The target is glutathione-dependent formaldehyde-activating protein (GFA).

Target sequence: MKTIHKGACLCGEIRFTVATPLGAGDVCHCVQCRKWTGHQFANTEVPRAALSIEGEQHLKWFHSSNKVRRGFCNHCGSSLFFDPIDTVKHQWIGIALGAFESPTHTKINLHIFTAEKGDYYEITDGAKQNDY

Starting nanobody, numbered sequentially along its chain: QVQLVESGGGLVQAGDSLRLSCAASGLTEGIYLMGWFRQAPGREREFVASIHWIRGITYGTDSVKGRFAISRDNAKNTMYLQMNSLKPEDTAVYYCAADIYDGSSIDDDYWGQGTQVTVSS

Predicted structure:
């Protein structure tokens, strides 16, 4: 039996499915993620083989470094994917948790880069925090 | 500084098993993934297996699937590669690698010195 999770960008032009249960989410508080999304970036990583995307012609990539690209919708701007470029060793891709349809059946259990956290909020969910 | 040290290589016979270890030290955080690569003389370095550090999910290349198993011990900051049913074609220097997840980029410049595995017929 295969679990299917679905998601989309805000305007619906990009749609995706994930054919596996979702693992626990983490939240990145680094400056790049905060600038990219407008706040902390809550994501889960899924096997690349489990991800199918429709509407890829609307998917645009910003290479935030020579090793990572960030995928977003060219129409509505939704931030969707955190994608390491070396796909041989990175068999997983990060997906914005907010882009999934409910129910996800997962929870955030980790915060990373809390040393770069914005000063305008607190982390109160009790999940583990790593400074970097 | 993150440092990676491999151990467990050696000379074995075809069909034998061997277990490699990679001990990480200097970890402050930000390990995204660890993995094993290998390089035979005169050939390009090739990917063997990787493990997502936080989630523990693993992937191995087709040539070793079902024979090699990657694992980790979070308490010891150590990754392992269990190599079963070894073939002469597995002869190579095996390298441990780590990608540091820092949210701004992935820094993949951390490599071990390598450990030799030789499988004789």
């Amino acid at each position: 039996m295969k679990t299917i999770h679905k998601g989309a960008c805000l305007c619906g032009e990009i749609r995706f499915t994930v054919a596996t249960p979702l693992g626990a989410g983490d939240v990145c508080h680094c400056v790049q993620c905060r600038k990219w999304t407008g706040h902390q970036f809550a994501n889960t990583e899924v096997p690349r083989a489990a991800l199918s995307i429709e509407g890829e012609q609307h998917l645009k990539w910003f290479h935030s470094s020579n090793k990572v690209r960030r995928g977003f919708c060219n129409h509505c701007g939704s931030s969707l994917f955190f994608d390491p470029i070396d796909t041989v060793k990175h068999q997983w891709i990060g997906i914005a948790l907010g882009a999934f349809e409910s129910p996800t059946h997962t929870k955030i259990n980790l915060h990373i880069f809390t040393a770069e956290k914005g000063d305008y909020y607190e982390i109160t969910d009790g999940a583990k925090q790593n400074d970097y | 500084q993150v440092q990676l040290v491999e151990s467990g290589g050696g000379l074995v016979q075809a069909g034998d098993s061997l277990r490699l270890s990679c001990a990480a030290s200097g970890l402050t955080e930000g390990i995204y993934l660890m993995g094993w690569f290998r390089q035979a003389p005169g050939r390009e370095r090739e990917f063997v297996a990787s493990i997502h550090w936080i989630r523990g999910i693993t992937y191995g290349t087709d040539s070793v699937k079902g024979r090699f198993a990657i694992s980790r011990d979070n308490a010891k900051n150590t990754m392992y590669l269990q190599m079963n049913s070894l073939k002469p074609e597995d002869t190579a220097v095996y390298y441990c690698a780590a990608d540091i997840y820092d949210g701004s980029s992935i820094d993949d410049d951390y490599w071990g010195q390598g450990t030799q595995v030789t499988v004789s017929s």

All structures and effects described here come from computation, not experiment.

The first round introduces glutamate in place of Leu33 (CDR1) and glycine in place of Ser104 (CDR3), and predicted binding improves. Leu33 lies against target Lys89, His90 and Trp92, whereas glutamate hydrogen-bonds to Trp92. Gly104 gives up serine's contact with target Gln32, but its backbone bonds to target Arg70, and that of binder Gly103 now bonds to Gln32. Neither change can be credited alone, and both enter the parent sequence, the best design so far.

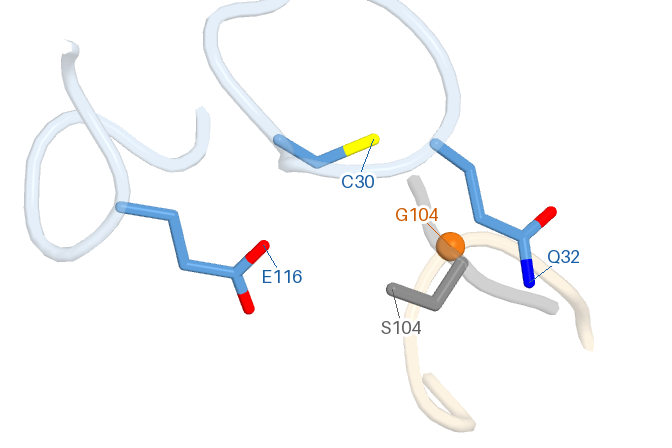
Glycine in place of Ser104 near target Cys30, Gln32 and Glu116, with the old side chain gray, the new one orange and target residues blue. The close-ups each come from a single predicted structure, whose polar contacts are dashed; a bond that most other predictions lack is treated as absent in the text.

Modeled next are threonine in place of Ile54 (CDR2) and asparagine in place of Asp99 (CDR3), which appear to impair binding severely. In the parent sequence, Ile54 rests on target Leu110, while Asp99 forms a salt bridge with target Lys89 and a hydrogen bond with His90. The variant cannot be placed reliably on the target, so the cause is unresolved.

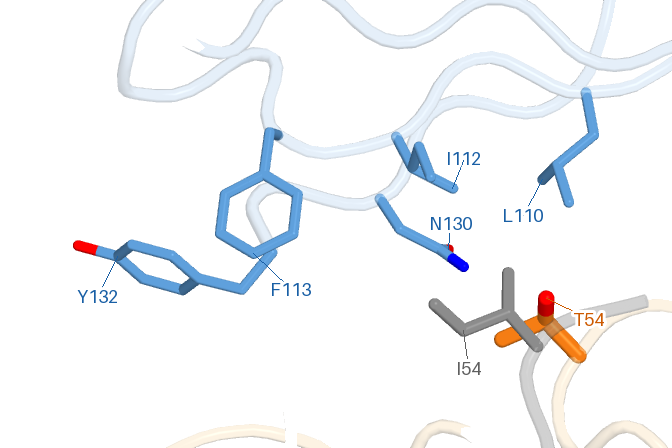
Threonine in place of Ile54, with target Leu110, Ile112 and Phe113.

With methionine in place of Ala97 and glutamate in place of Asp108, both in CDR3, predicted engagement wanes sharply. Ala97 only grazes target Lys89, while Asp108 pairs with target Lys67 and contacts Lys89 and His90. Both new side chains are longer and may not fit, but no dependable complex emerges to show this.

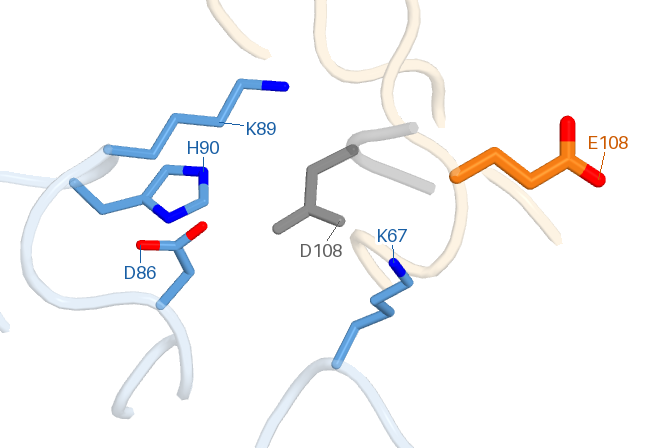
Glutamate in place of Asp108, overlaid on the parent pose, with target Lys67, Asp86, Lys89 and His90.

Lysine in place of Arg55 (CDR2), combined with histidine in place of Asp99, does essentially nothing to computed binding. Lysine keeps arginine's bonds to target Asp26 and the Ala24 backbone but loses Glu45 and Leu110. Histidine stays against target His90 without aspartate's hydrogen bond or its salt bridge to Lys89. The two effects could be small or could cancel, and the parent sequence is retained.

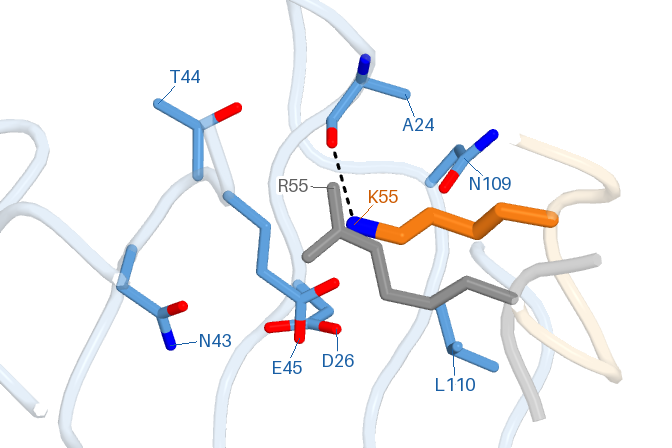
Lysine in place of Arg55, with target Ala24, Asp26, Glu45 and Leu110.

Introducing tryptophan in place of Asp99 gives a predicted improvement. The indole lies against target Lys89 and His90, replacing aspartate's polar bonds, and binder Glu33 gains a hydrogen bond to His90. A broad ring probably suits the lysine's aliphatic stem and the histidine ring, and binder Asp109 supplies a charge partner for Lys89. The change is carried forward.

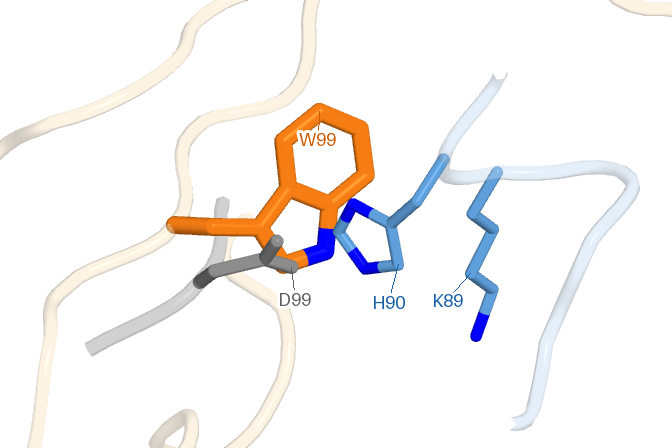
Tryptophan in place of Asp99, with target Lys89 and His90.

The next round models asparagine in place of Ile106 (CDR3), which appears to weaken binding greatly. Isoleucine sits among target Val68, Pro84 and His90, a largely nonpolar patch where asparagine makes no lasting contact. Binder residues 103 to 105 also lose their hydrogen bonds to the target, suggesting that Ile106 anchors this stretch of the loop.

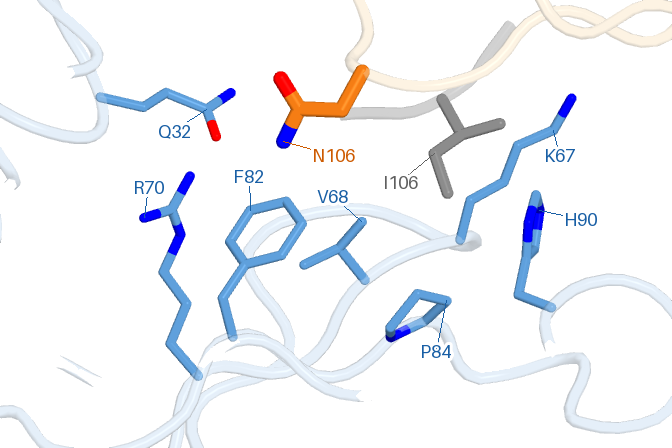
Asparagine in place of Ile106, with target Val68, Phe82, Pro84 and His90.

Predicted engagement declines with glutamine in place of Asp108. Aspartate forms a salt bridge with target Lys67, which the neutral amide hardly reaches. The lost charge pair is the likely cause.

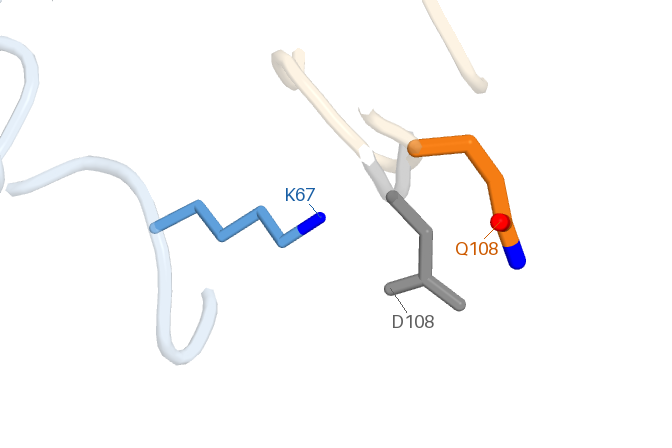
Glutamine in place of Asp108, with target Lys67.

Proline in place of Asp109 (CDR3) reduces computed binding drastically. Aspartate lies against target Lys89 and pairs with its charge, whereas the variant has no credible bound arrangement. Proline removes the charge and constrains the backbone, and either could be responsible.

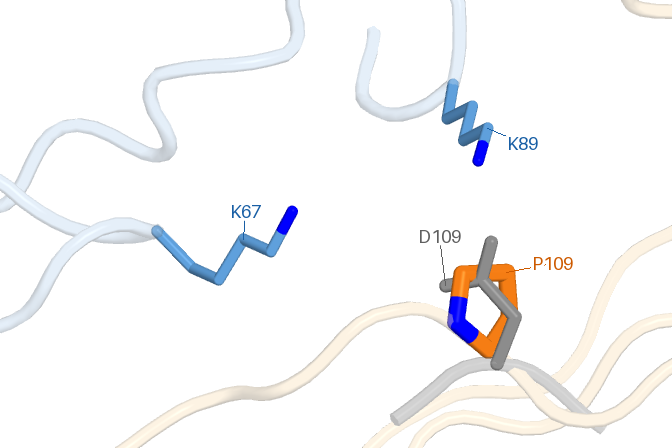
Proline in place of Asp109, with target Lys67 and Lys89.

Introducing lysine in place of Arg55, this time alone and with Trp99 present, improves predicted binding. Lysine preserves the hydrogen bond to the target Ala24 backbone and the salt bridges to Asp26 and Glu45, and adds close contact with Asp26. The slimmer cation may fit this acidic site better, although the contacts differ little. It joins the parent sequence.

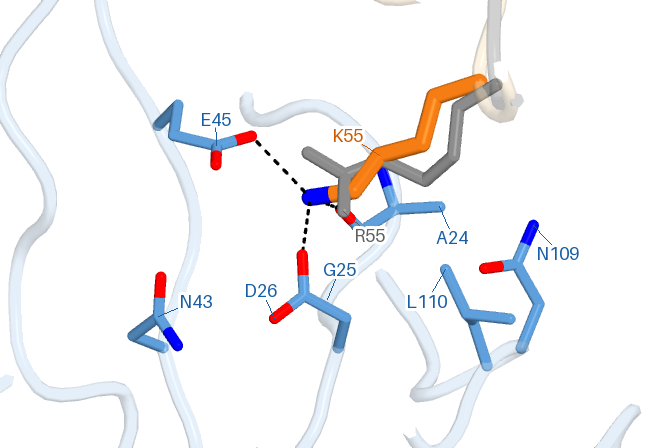
Lysine in place of Arg55, with target Ala24, Asp26 and Glu45.

When aspartate is modeled in place of Gly104, binding appears to weaken. The new side chain hydrogen-bonds to target Gln32, but the backbone bonds from binder positions 103 and 104 to target Gln32 and Arg70 disappear, as does the salt bridge from binder Asp108 to Lys67. Serine here also lacks those backbone bonds, so glycine may permit a loop shape that side chains disfavor.

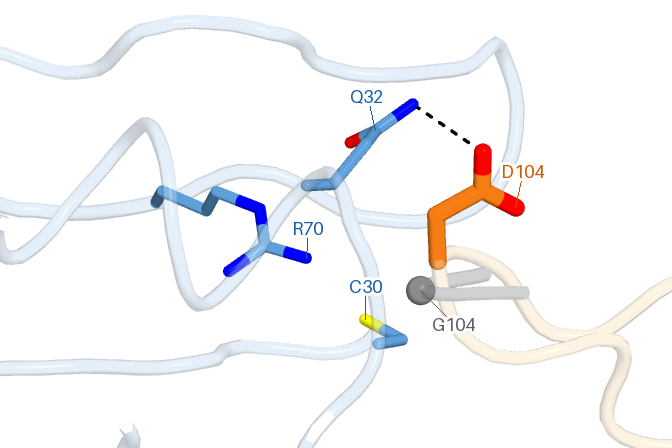
Aspartate in place of Gly104, with target Cys30, Gln32 and Arg70.

With methionine in place of Glu29 (CDR1) and asparagine in place of Tyr101 (CDR3), predicted engagement falls steeply. Neither residue at position 29 holds a persistent contact. Tyrosine hydrogen-bonds to target Glu45 and lies against Phe82, Ile112 and Phe113, of which asparagine retains only Phe113. The backbone bonds of binder Gly103 and Gly104 also go. Loss of the ring is the likelier explanation, though it is not tested alone.

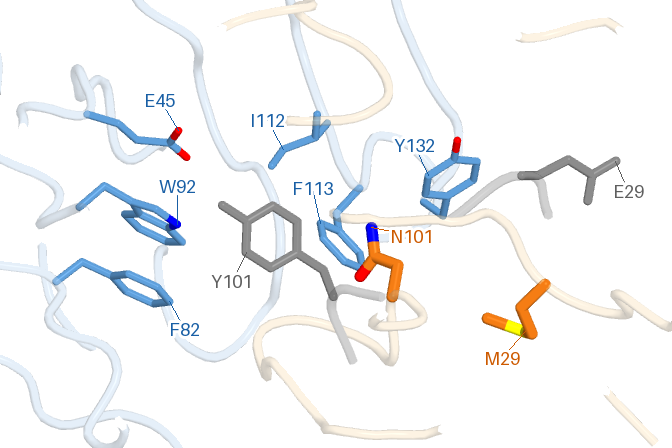
Asparagine in place of Tyr101, in the variant also carrying Met29, with target Glu45, Phe82, Ile112 and Phe113.

Tyrosine in place of Asp107 (CDR3) greatly reduces computed binding. Both residues bond to target Lys67 through the backbone, so the local contact does not explain the result. Hydrogen bonds from binder Tyr101 to target Glu45 and from Gly103 to Gln32 are lost, which may indicate a shifted loop.

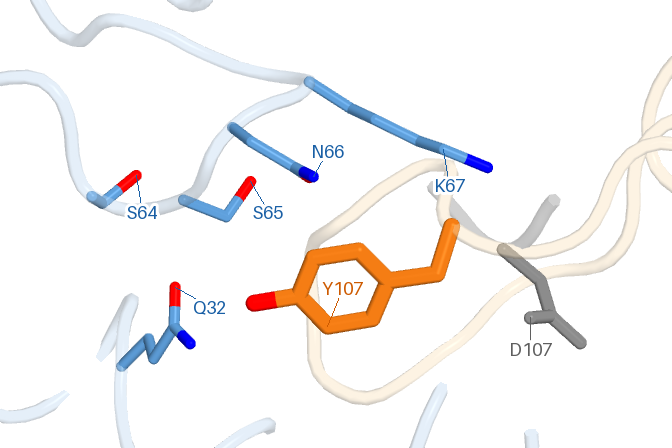
Tyrosine in place of Asp107, with target Gln32, Ser65 and Lys67.

Introducing leucine in place of Gly103 brings a predicted decline. The backbone bond to target Gln32 survives, and leucine adds contact with target Phe113. These contacts do not account for the decline, though the loop may need glycine's flexibility.

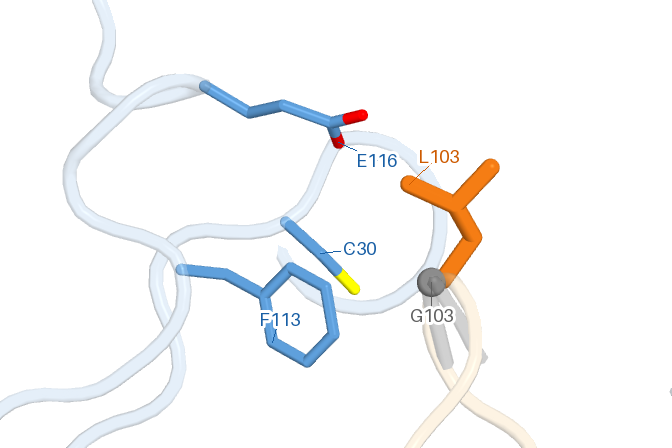
Leucine in place of Gly103, with target Cys30, Phe113 and Glu116.

Modeled together, asparagine in place of His52 (CDR2) and aspartate in place of Ser105 (CDR3) appear to enhance binding. Each keeps its predecessor's hydrogen bond, to target Glu45 and Ser65 respectively. Glu45 loses its bond to binder Tyr101 but gains one from Tyr59, plus contact with Ile57. This rearrangement may help, as may an added negative charge near target Lys67. The contributions cannot be separated, and both changes are kept.

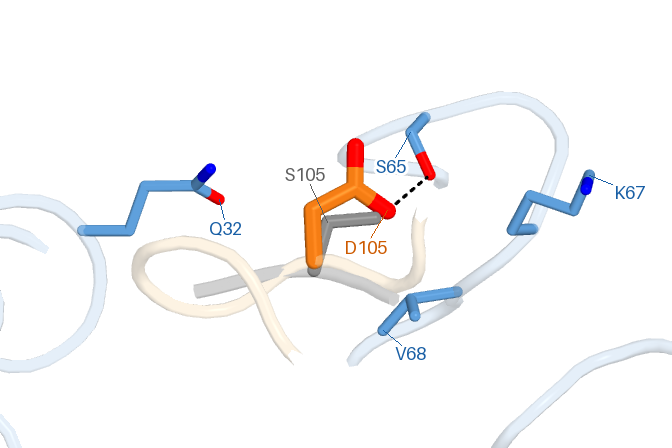
Aspartate in place of Ser105, with target Gln32, Ser65, Lys67 and Val68.

Predicted engagement persists essentially unchanged with serine in place of Gly30 (CDR1). Neither residue makes a sustained contact with the target, and the parent sequence stands.

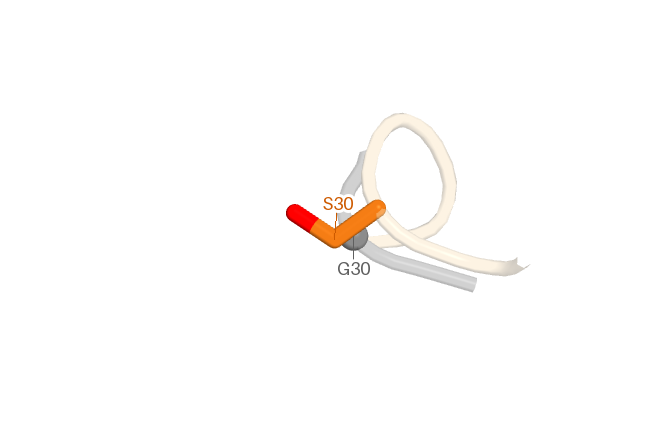
Serine in place of Gly30, with no target residue close enough to be drawn.

The best design carries Glu33, Asn52, Lys55, Trp99, Gly104 and Asp105. It is predicted to bind far better than the starting nanobody, and its modeled interface is confident.

Final sequence: QVQLVESGGGLVQAGDSLRLSCAASGLTEGIYEMGWFRQAPGREREFVASINWIKGITYGTDSVKGRFAISRDNAKNTMYLQMNSLKPEDTAVYYCAAWIYDGGDIDDDYWGQGTQVTVSS

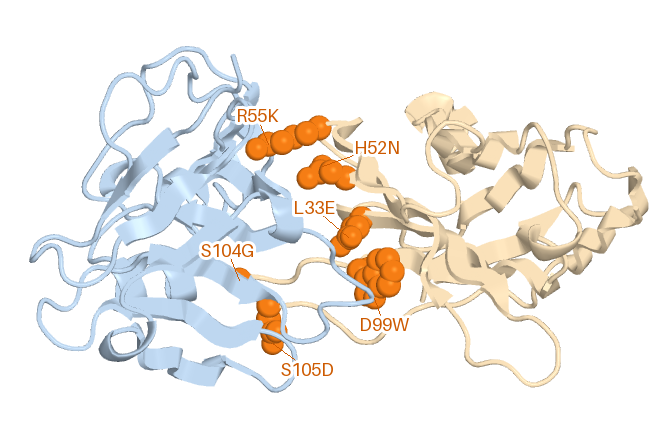
The final complex, with the target pale blue, the binder pale orange and side chains that differ from the start as orange spheres.

The predictions favor a binder whose CDR3 combines nonpolar anchors with acidic side chains. Tryptophan at binder position 99 covers target Lys89 and His90, isoleucine at 106 occupies the Val68 and Pro84 patch, and tyrosine at 101 meets Ile112 and Phe113. Aspartates at 108 and 109 pair with target Lys67 and Lys89, while glycines at 103 and 104 offer their backbone to Gln32 and Arg70. In CDR2, lysine at 55 suits target Asp26. Binder Glu33, Asn52 and Asp105 provide hydrogen bonds, though each is tested only alongside another change.

The predictions disfavor polar replacements at 106 and probably 101, loss of the charge at 108, proline at 109, tyrosine at 107, and larger residues in place of Gly103 or Gly104, even when they add a contact.